The binder covers a patch of strands and loops on its target, a WapI family immunity protein from Burkholderiales. The surface mixes aromatic and aliphatic side chains with polar and charged ones.

Target sequence: MTIGTSRVRLHSGLRFSDHDCFLEVDGSVEDDPSLQSCGDARLIVRIQSNGYSGQATAWVHGEDLLRFREELASLNASLRGKAGLSSMSPGVLAIEVLSVSSRGHVAVQGSIGGQLYGENAMFWHSVSFGFEFEQSQLEQATRASWLQGDAA

Starting minibinder, 63 residues: MKKYQLEKVILYVEDFNSTRPFLTTILVEFPNGDIKTEKKWIRKLPDGNIELAEGFKIAKLIQ

Computed backbone of the complex, before any changes:
């Protein structure tokens, strides 16, 4: 084993982009087996789409993470179907990656949101997004570290 | 119930020990004195504070 000779750290997040639109999802899976949250993921999401932009942070259940991983791998292999991921807290994060044609075109769409507590009231904010992207981006997305669901 | 400061509001939350986010009812007290009920996913942090799963917002225990 080589100690002390690290390569440049590889970007391990999920990213889709087309022109000036992008979705970036970074995060980590709780891998400490002594914690009740073991297997759940903490995600940080940034979007820019059609003049709208935003950021959100959310927990997702480990079961939903595993389903999304499987669905995304299937979409990458067949270019058919869809892969969905939603946060524990309703409305904070919803992502869908899907086939949009019989010719292998793919897109990503969804929304992010959050609540602001004001002096006298609460306010919900949200941003929707969506764009097509080159299908070659699916393979790299399936290798995002937080999609692996285990400690390295 | 224990009290936690989150930004401008005070949260009232019954004791719990879960470190995994779970859905529970909390009371939110605004600076104007109004109190509203919400259902939120929350978890206990090692330092005794709580985290709302939405936005990773930290509410600090008021002793």
């Amino acid at each position: 084993m080589t100690i002390g000779t690290s390569r440049v750290r590889l970007h391990s997040g999920l990213r889709f982009s087309d022109h000036d639109c992008f979705l970036e999802v970074d995060g980590s899976v709780e891998d400490d087996p002594s914690l009740q949250s073991c297997g759940d993921a903490r995600l940080i999401v940034r979007i820019q789409s059609n003049g709208y932009s935003g950021q959100a942070t959310a927990w997702v259940h480990g079961e939903d993470l595993l389903r999304f991983r499987e669905e995304l791998a299937s979409l990458n292999a067949s270019l058919r179907g869809k892969a969905g991921l939603s946060s524990m807290s309703p409305g904070v994060l919803a992502i869908e990656v899907l086939s949009v044609s019989s010719r292998g075109h793919v897109a990503v769409q969804g929304s992010i949101g959050g609540q602001l507590y004001g002096e006298n009231a609460m306010f919900w904010h949200s941003v929707s997004f969506g764009f097509e992207f080159e299908q070659s981006q699916l393979e790299q997305a399936t290798r995002a570290s937080w999609l692996q669901g285990d400690a390295a | 119930m224990k009290k936690y400061q989150l930004e401008k509001v005070i949260l009232y939350v019954e004791d719990f020990n879960s470190t995994r986010p779970f859905l529970t009812t909390i009371l939110v007290e605004f600076p104007n004195g109004d109190i509203k009920t919400e259902k939120k996913w929350i978890r206990k942090l090692p330092d005794g504070n709580i985290e709302l799963a939405e936005g990773f917002k930290i509410a600090k225990l008021i002793q």

Every structure and outcome here is a prediction, and nothing has been measured. Each mutant is compared with the parent, the best design up to that point. Swaps are always made in the binder.

## Mutant 1: W41K

What happens when W41K puts lysine on the binder's fourth strand? The modelled interface deteriorates. The parent's tryptophan lies against target H61 and M88 and hydrogen-bonds to the M88 backbone. The mutant cannot be placed reliably on the target, probably because a thin, charged chain is a poor substitute for that broad ring.

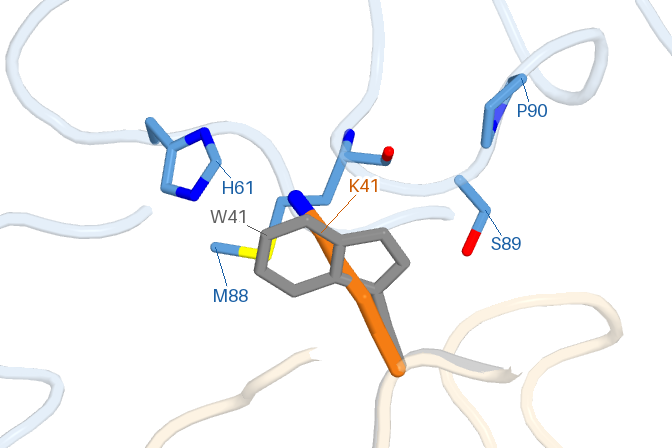
W41K laid onto the parent's pose near target H61 and M88, with the old side chain gray, the new one orange and target residues blue. Each close-up shows one of several predicted models, with close polar atoms joined by dashes; the text follows the consensus of the predictions, so the two can differ.

## Mutant 2: E7A and N32L

How do two loop swaps, E7A and N32L, fare together? They are predicted to be very harmful. Binder E7 only grazes target Y117, while N32 hydrogen-bonds to target N120. Leucine's side chain cannot make that bond, which makes it the likelier cause, though neither swap is tested alone. The mutant's position is uncertain.

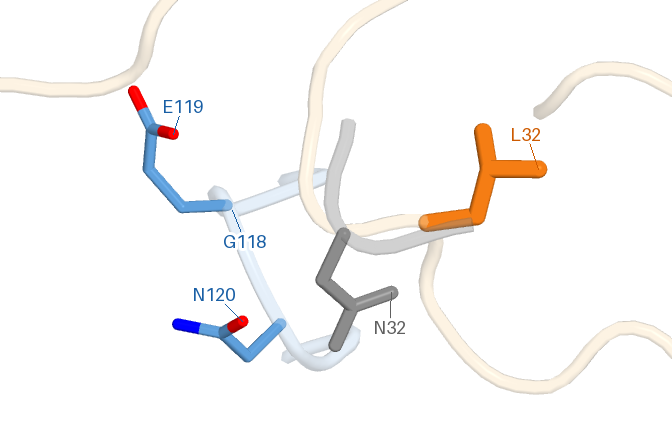
N32L laid onto the parent's pose beside target G118, E119 and N120.

## Mutant 3: E38K and E54M

Can E38K and E54M replace two of the binder's glutamates? The pair is predicted to be harmful, and no dependable binding mode emerges. On strand 4, E38 hydrogen-bonds to target Q115 and Y117 and touches M122. In a loop, E54 rests on target V92 and G114 and bonds to the Q115 backbone. Either change could upset these polar links.

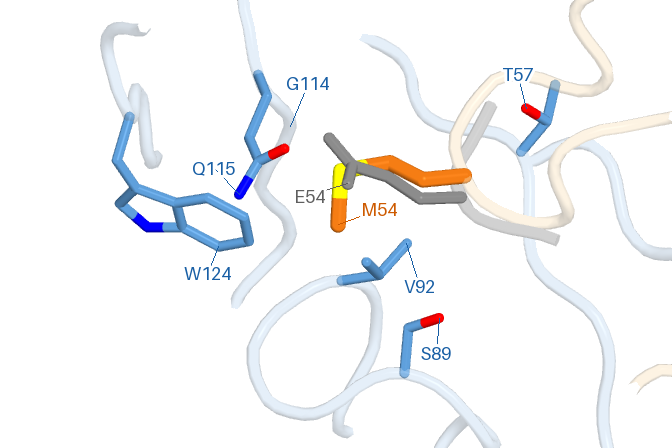
E54M near target V92, G114 and Q115.

## Mutant 4: K57H

What does K57H do in the binder's last loop? It is predicted to be harmless, with no real gain, so the parent stays. Lysine hydrogen-bonds to the backbone of target Q115, whereas histidine makes no lasting contact. That bond seems dispensable.

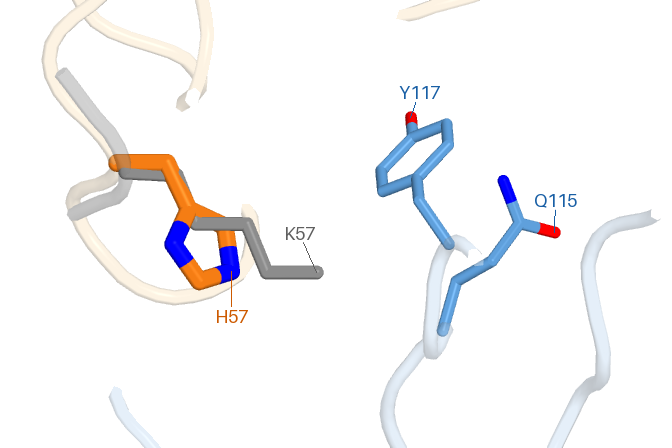
K57H beside target Q115 and Y117.

## Mutant 5: T19I and R20P

What follows from changing loop neighbours with T19I and R20P? The modelled interface deteriorates. The binder's T19 backbone bonds to target Q36, and R20 lies along target Q36 and S37, forming salt bridges with D40 and E63. Proline removes the charge and restricts the backbone, either of which might explain why the mutant has no clear placement. Isoleucine may also contribute.

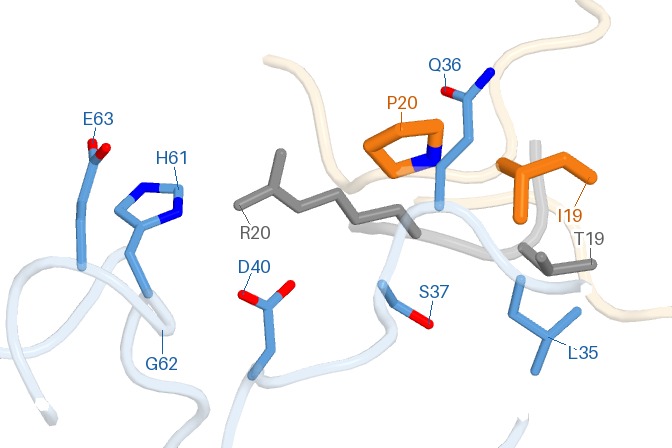
T19I and R20P near target Q36, S37, D40 and E63.

## Mutant 6: E54K

How does the charge reversal E54K fare by itself? It is predicted to be harmful. Glutamate's contacts with target V92, G114 and Q115 give way to an uncertain pose. A long, positive side chain seems unsuited here, perhaps partly because it cannot accept a hydrogen bond from the target backbone.

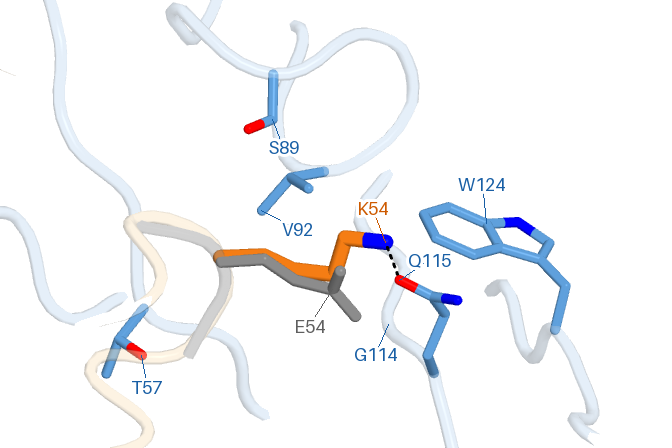
E54K near target V92, G114 and Q115.

## Mutant 7: T19N

Does T19N, one small polar residue for another, make a difference? The modelled interface is about as good as before, and the parent is kept. Asparagine preserves the backbone bond to target Q36, adds a bond to that residue's backbone and touches target L35. Extra contacts do not always make a better design.

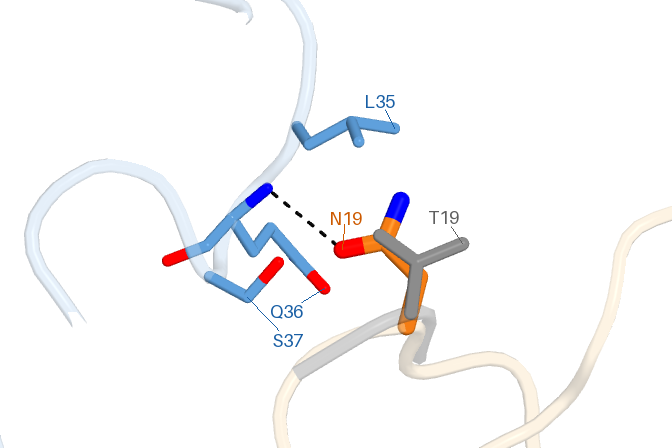
T19N beside target L35, Q36 and S37.

## Mutant 8: P21Y and E38L

What about P21Y in a loop with E38L on strand 4? Together they are predicted to be harmful. Binder P21 sits against target W59 and M88, and E38 bonds to target Q115 and Y117. The mutant's pose is unresolved. Leucine may leave those polar partners unsatisfied, but tyrosine's effect cannot be separated out.

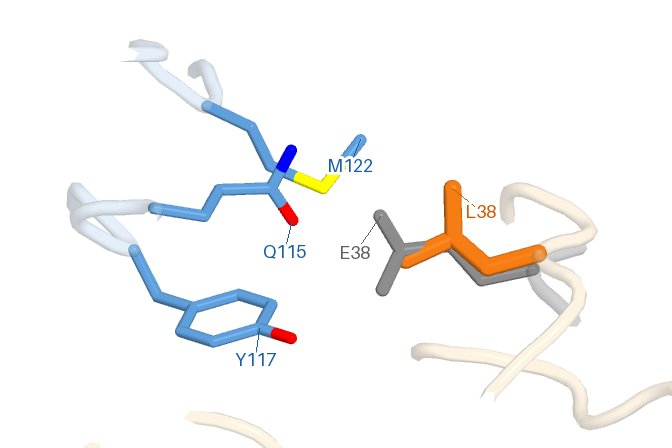
E38L facing target Q115, Y117 and M122.

## Mutant 9: P21F and F56W

How do the larger loop residues of P21F and F56W fare? The modelled interface improves, and this mutant becomes the parent. Binder F21 keeps proline's partners, target W59 and M88, plausibly offering them more nonpolar surface. Binder W56 keeps target R42 and T57, trades A58 and W59 for I44, and bonds to T57 through its backbone.

Elsewhere, binder F30 reaches target Y117 and binder R43 bonds to target S37, while binder E51 loses its salt bridge to target R42. The gain belongs to the two swaps jointly.

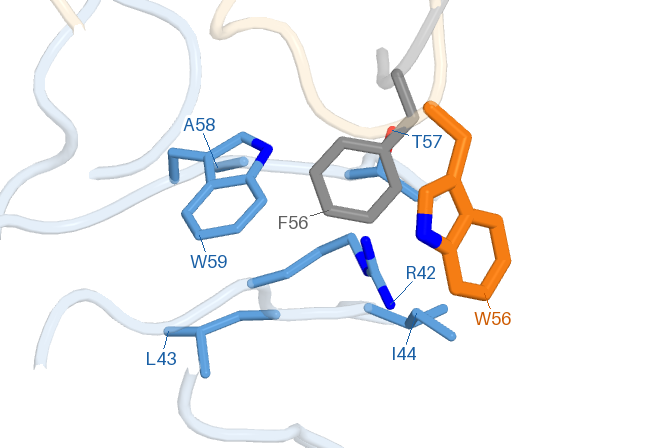
F56W among target R42, I44, T57 and W59.

## Mutant 10: T19W and K40A

What comes of enlarging one side chain and trimming another with T19W and K40A? The modelled interface deteriorates sharply, leaving no trustworthy pose. In this parent, binder T19 fits against target L35 and bonds to Q36, while K40 on strand 4 only brushes target Q115 and Y117. Tryptophan may be too bulky where threonine and asparagine fit, though losing the lysine could matter too.

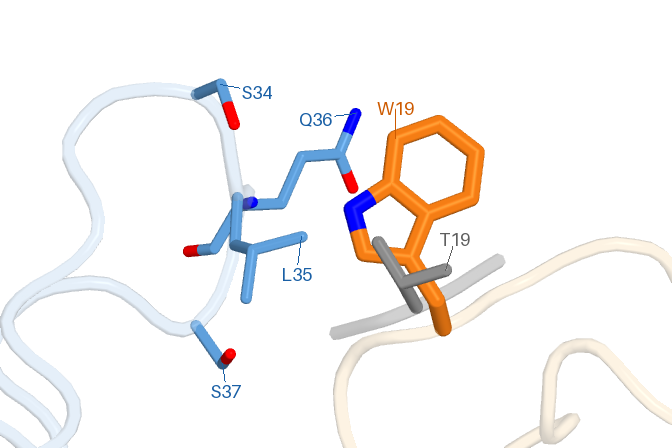
T19W beside target L35, Q36 and S37.

## Mutant 11: R43E and A53L

Can the binder take R43E on strand 4 and A53L in a loop? The combination is predicted to be very harmful. Binder R43 forms a salt bridge with target E30, bonds to S37 and lies on W59. Binder A53 nestles against target W59 and M88. Charge repulsion from glutamate, crowding by leucine, or both could explain why the mutant finds no settled position.

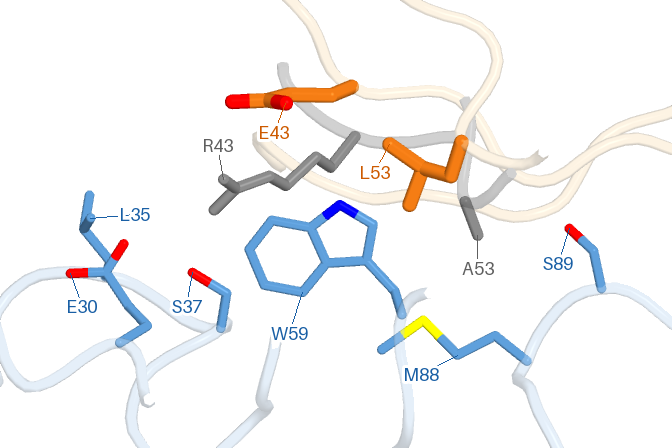
R43E and A53L near target E30, S37, W59 and M88.

## Mutant 12: R20L

What does R20L do alone? It is predicted to be harmful. Leucine still touches target Q36, but arginine's backbone bond to it, the S37 contact and the salt bridges to target D40 and E63 all go. A new bond from binder K40 to target Q115 apparently does not compensate. This acidic patch seems to prefer a positive partner.

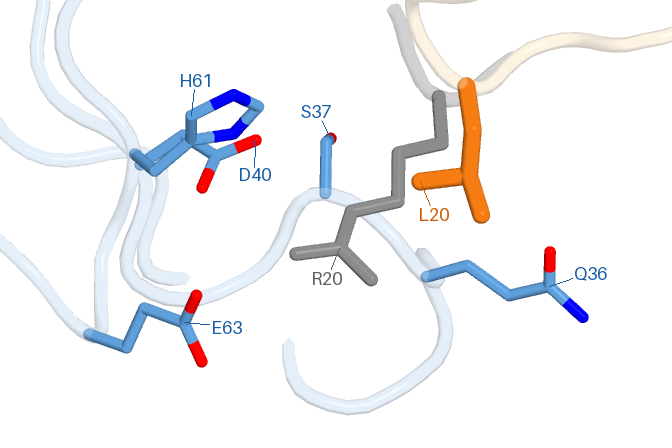
R20L near target Q36, S37, D40 and E63.

## Mutant 13: V9H and E38Q

How do the strand swaps V9H and E38Q fare? They are predicted to be helpful, and both are carried forward. Histidine keeps valine's contact with target Y117 and adds a hydrogen bond to the G118 backbone. Glutamine stays against target M122 but gives up glutamate's bonds to target Q115 and Y117, which binder K40 now supplies. The benefit may come from the added bond, the rearranged polar network or both.

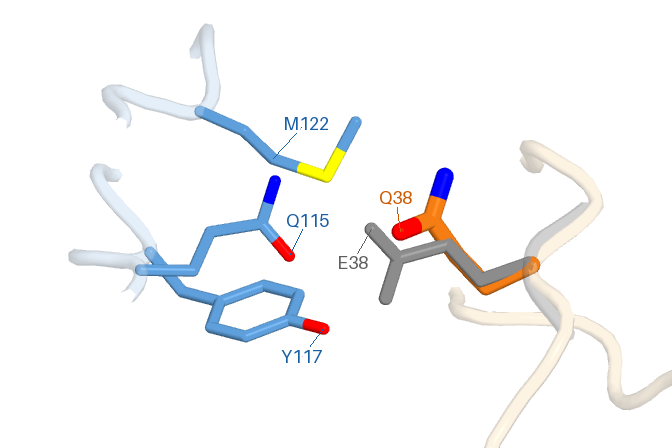
E38Q beside target Q115, Y117 and M122.

## Mutant 14: L27K and K57G

What results from L27K on strand 3 with K57G in the last loop? The modelled interface improves, giving a new parent. Binder position 27 has no steady target contact before or after, and K57 only skims target Q115 and Y117, so direct contacts do not explain the gain.

Glycine's flexibility may let its loop settle differently. Binder E54 and W56 now reach target Y117, and binder G55 loses its backbone pairing with target T57. Farther away, binder N32 gains a backbone pairing with target E119.

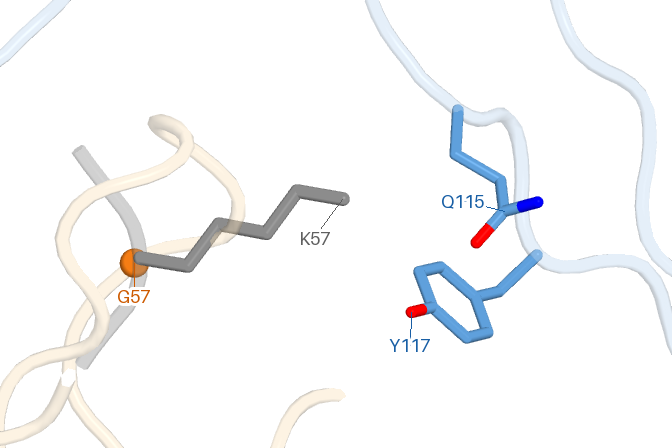
K57G near target Q115 and Y117.

## Mutant 15: R20E and E54L

Where do the loop swaps R20E and E54L lead? The modelled interface deteriorates greatly, and the binder's placement becomes doubtful. Glutamate puts a negative charge where arginine paired with target D40 and E63. Leucine removes the group that bonded to target Y117. Both are plausible costs, and their shares are unknown.

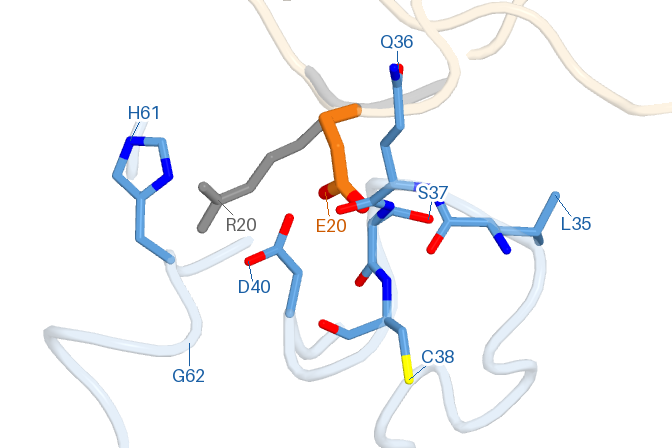
R20E laid onto the parent's pose near target Q36, S37 and D40.

## Mutant 16: E54D

Does it matter if E54D shortens a side chain by one carbon? The swap is predicted to be helpful and enters the parent. Glutamate's bond to target Y117 is replaced by one from the aspartate's backbone to target S89. Binder P46 also meets target L35, while binder R20 loses target S37 and its salt bridge with D40. The shorter acid may let the binder sit more comfortably overall.

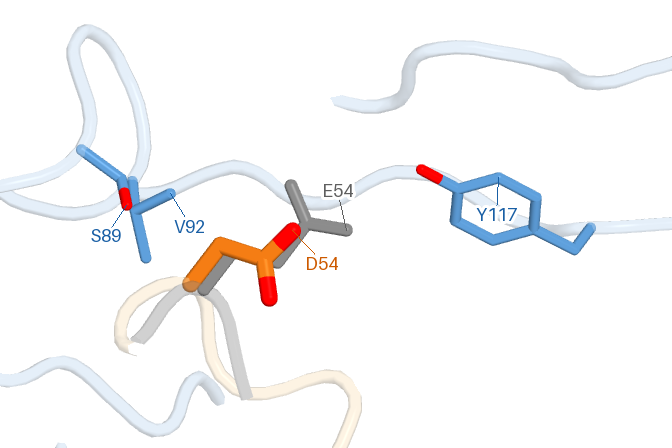
E54D near target S89, V92 and Y117.

## Mutant 17: R20N and F21M

What happens with the adjacent swaps R20N and F21M? They are predicted to be very harmful. Arginine lies on target Q36 and bonds to it through the backbone, whereas asparagine hardly reaches it. Methionine keeps target W59 and M88 but loses phenylalanine's contact with S37. Binder T19 also lets go of target L35 and Q36, suggesting that this whole loop loosens.

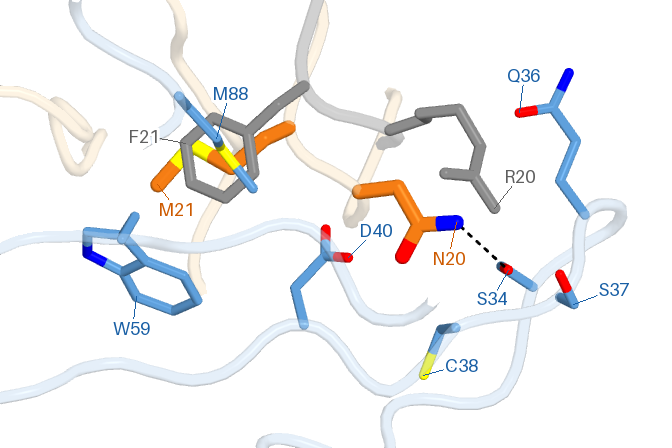
R20N and F21M near target Q36, S37, W59 and M88.

## Mutant 18: F21M and F30K

And if F21M is paired with F30K on strand 3? The modelled interface deteriorates severely. Methionine again keeps target W59 and M88 without S37. Binder F30 lies across target Y117, E119, A121 and M122, a loop and its flanks that lysine scarcely touches. Binder N32 also loses its backbone pairing with target E119. Losing the ring at 30 plausibly hurts, but F21M is never tested alone and may share the cost.

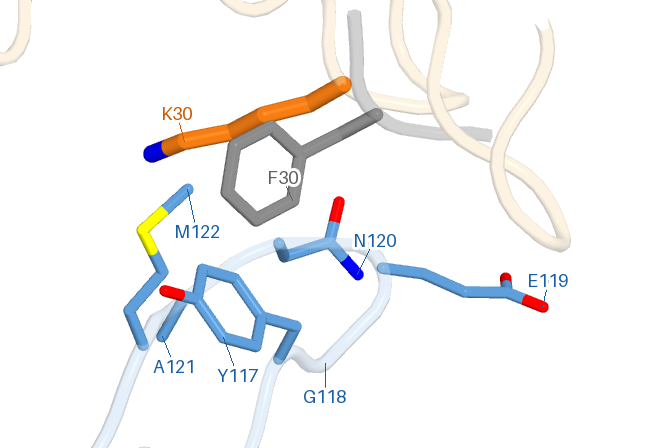
F30K beside target Y117, E119, A121 and M122.

## What this target wants

The best design overall is mutant 16, carrying V9H, P21F, L27K, E38Q, E54D, F56W and K57G. Its modelled interface is confidently placed and far better than the starting one.

Final sequence: MKKYQLEKHILYVEDFNSTRFFLTTIKVEFPNGDIKTQKKWIRKLPDGNIELADGWGIAKLIQ

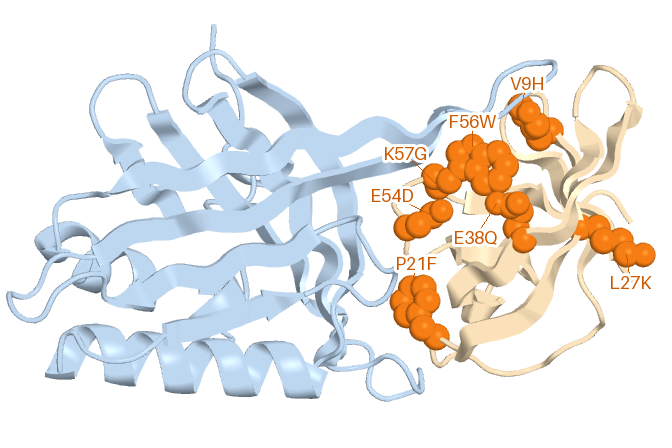
The final complex, with the target pale blue, the binder pale orange and side chains that differ from the start as orange spheres.

The predictions favor aromatic cover on two patches. Binder F21 and W41, alongside the small A53, cover target W59, H61 and M88. Binder H9, F30 and W56 gather around target Y117, with F30 extending to M122.

Around these patches, they favor well-matched polar groups. Binder R43 pairs with target E30, and K8 with target E119. Binder N32 bonds to target N120, and Q38 and K40 to target Y117. Near target Q36, the binder does best with a small polar residue at 19 and arginine at 20, although that arginine's salt bridges are absent from the final model. Binder position 54 favors a short acid, while 57 needs no side chain.

The clearest swaps to avoid, each predicted to be harmful alone, are W41K, R20L and E54K. Evidence from paired swaps also argues, less firmly, against bulk at binder positions 19 and 53, negative charge at 20 and 43, leucine at 32 and 38, and removing the rings at 21 and 30.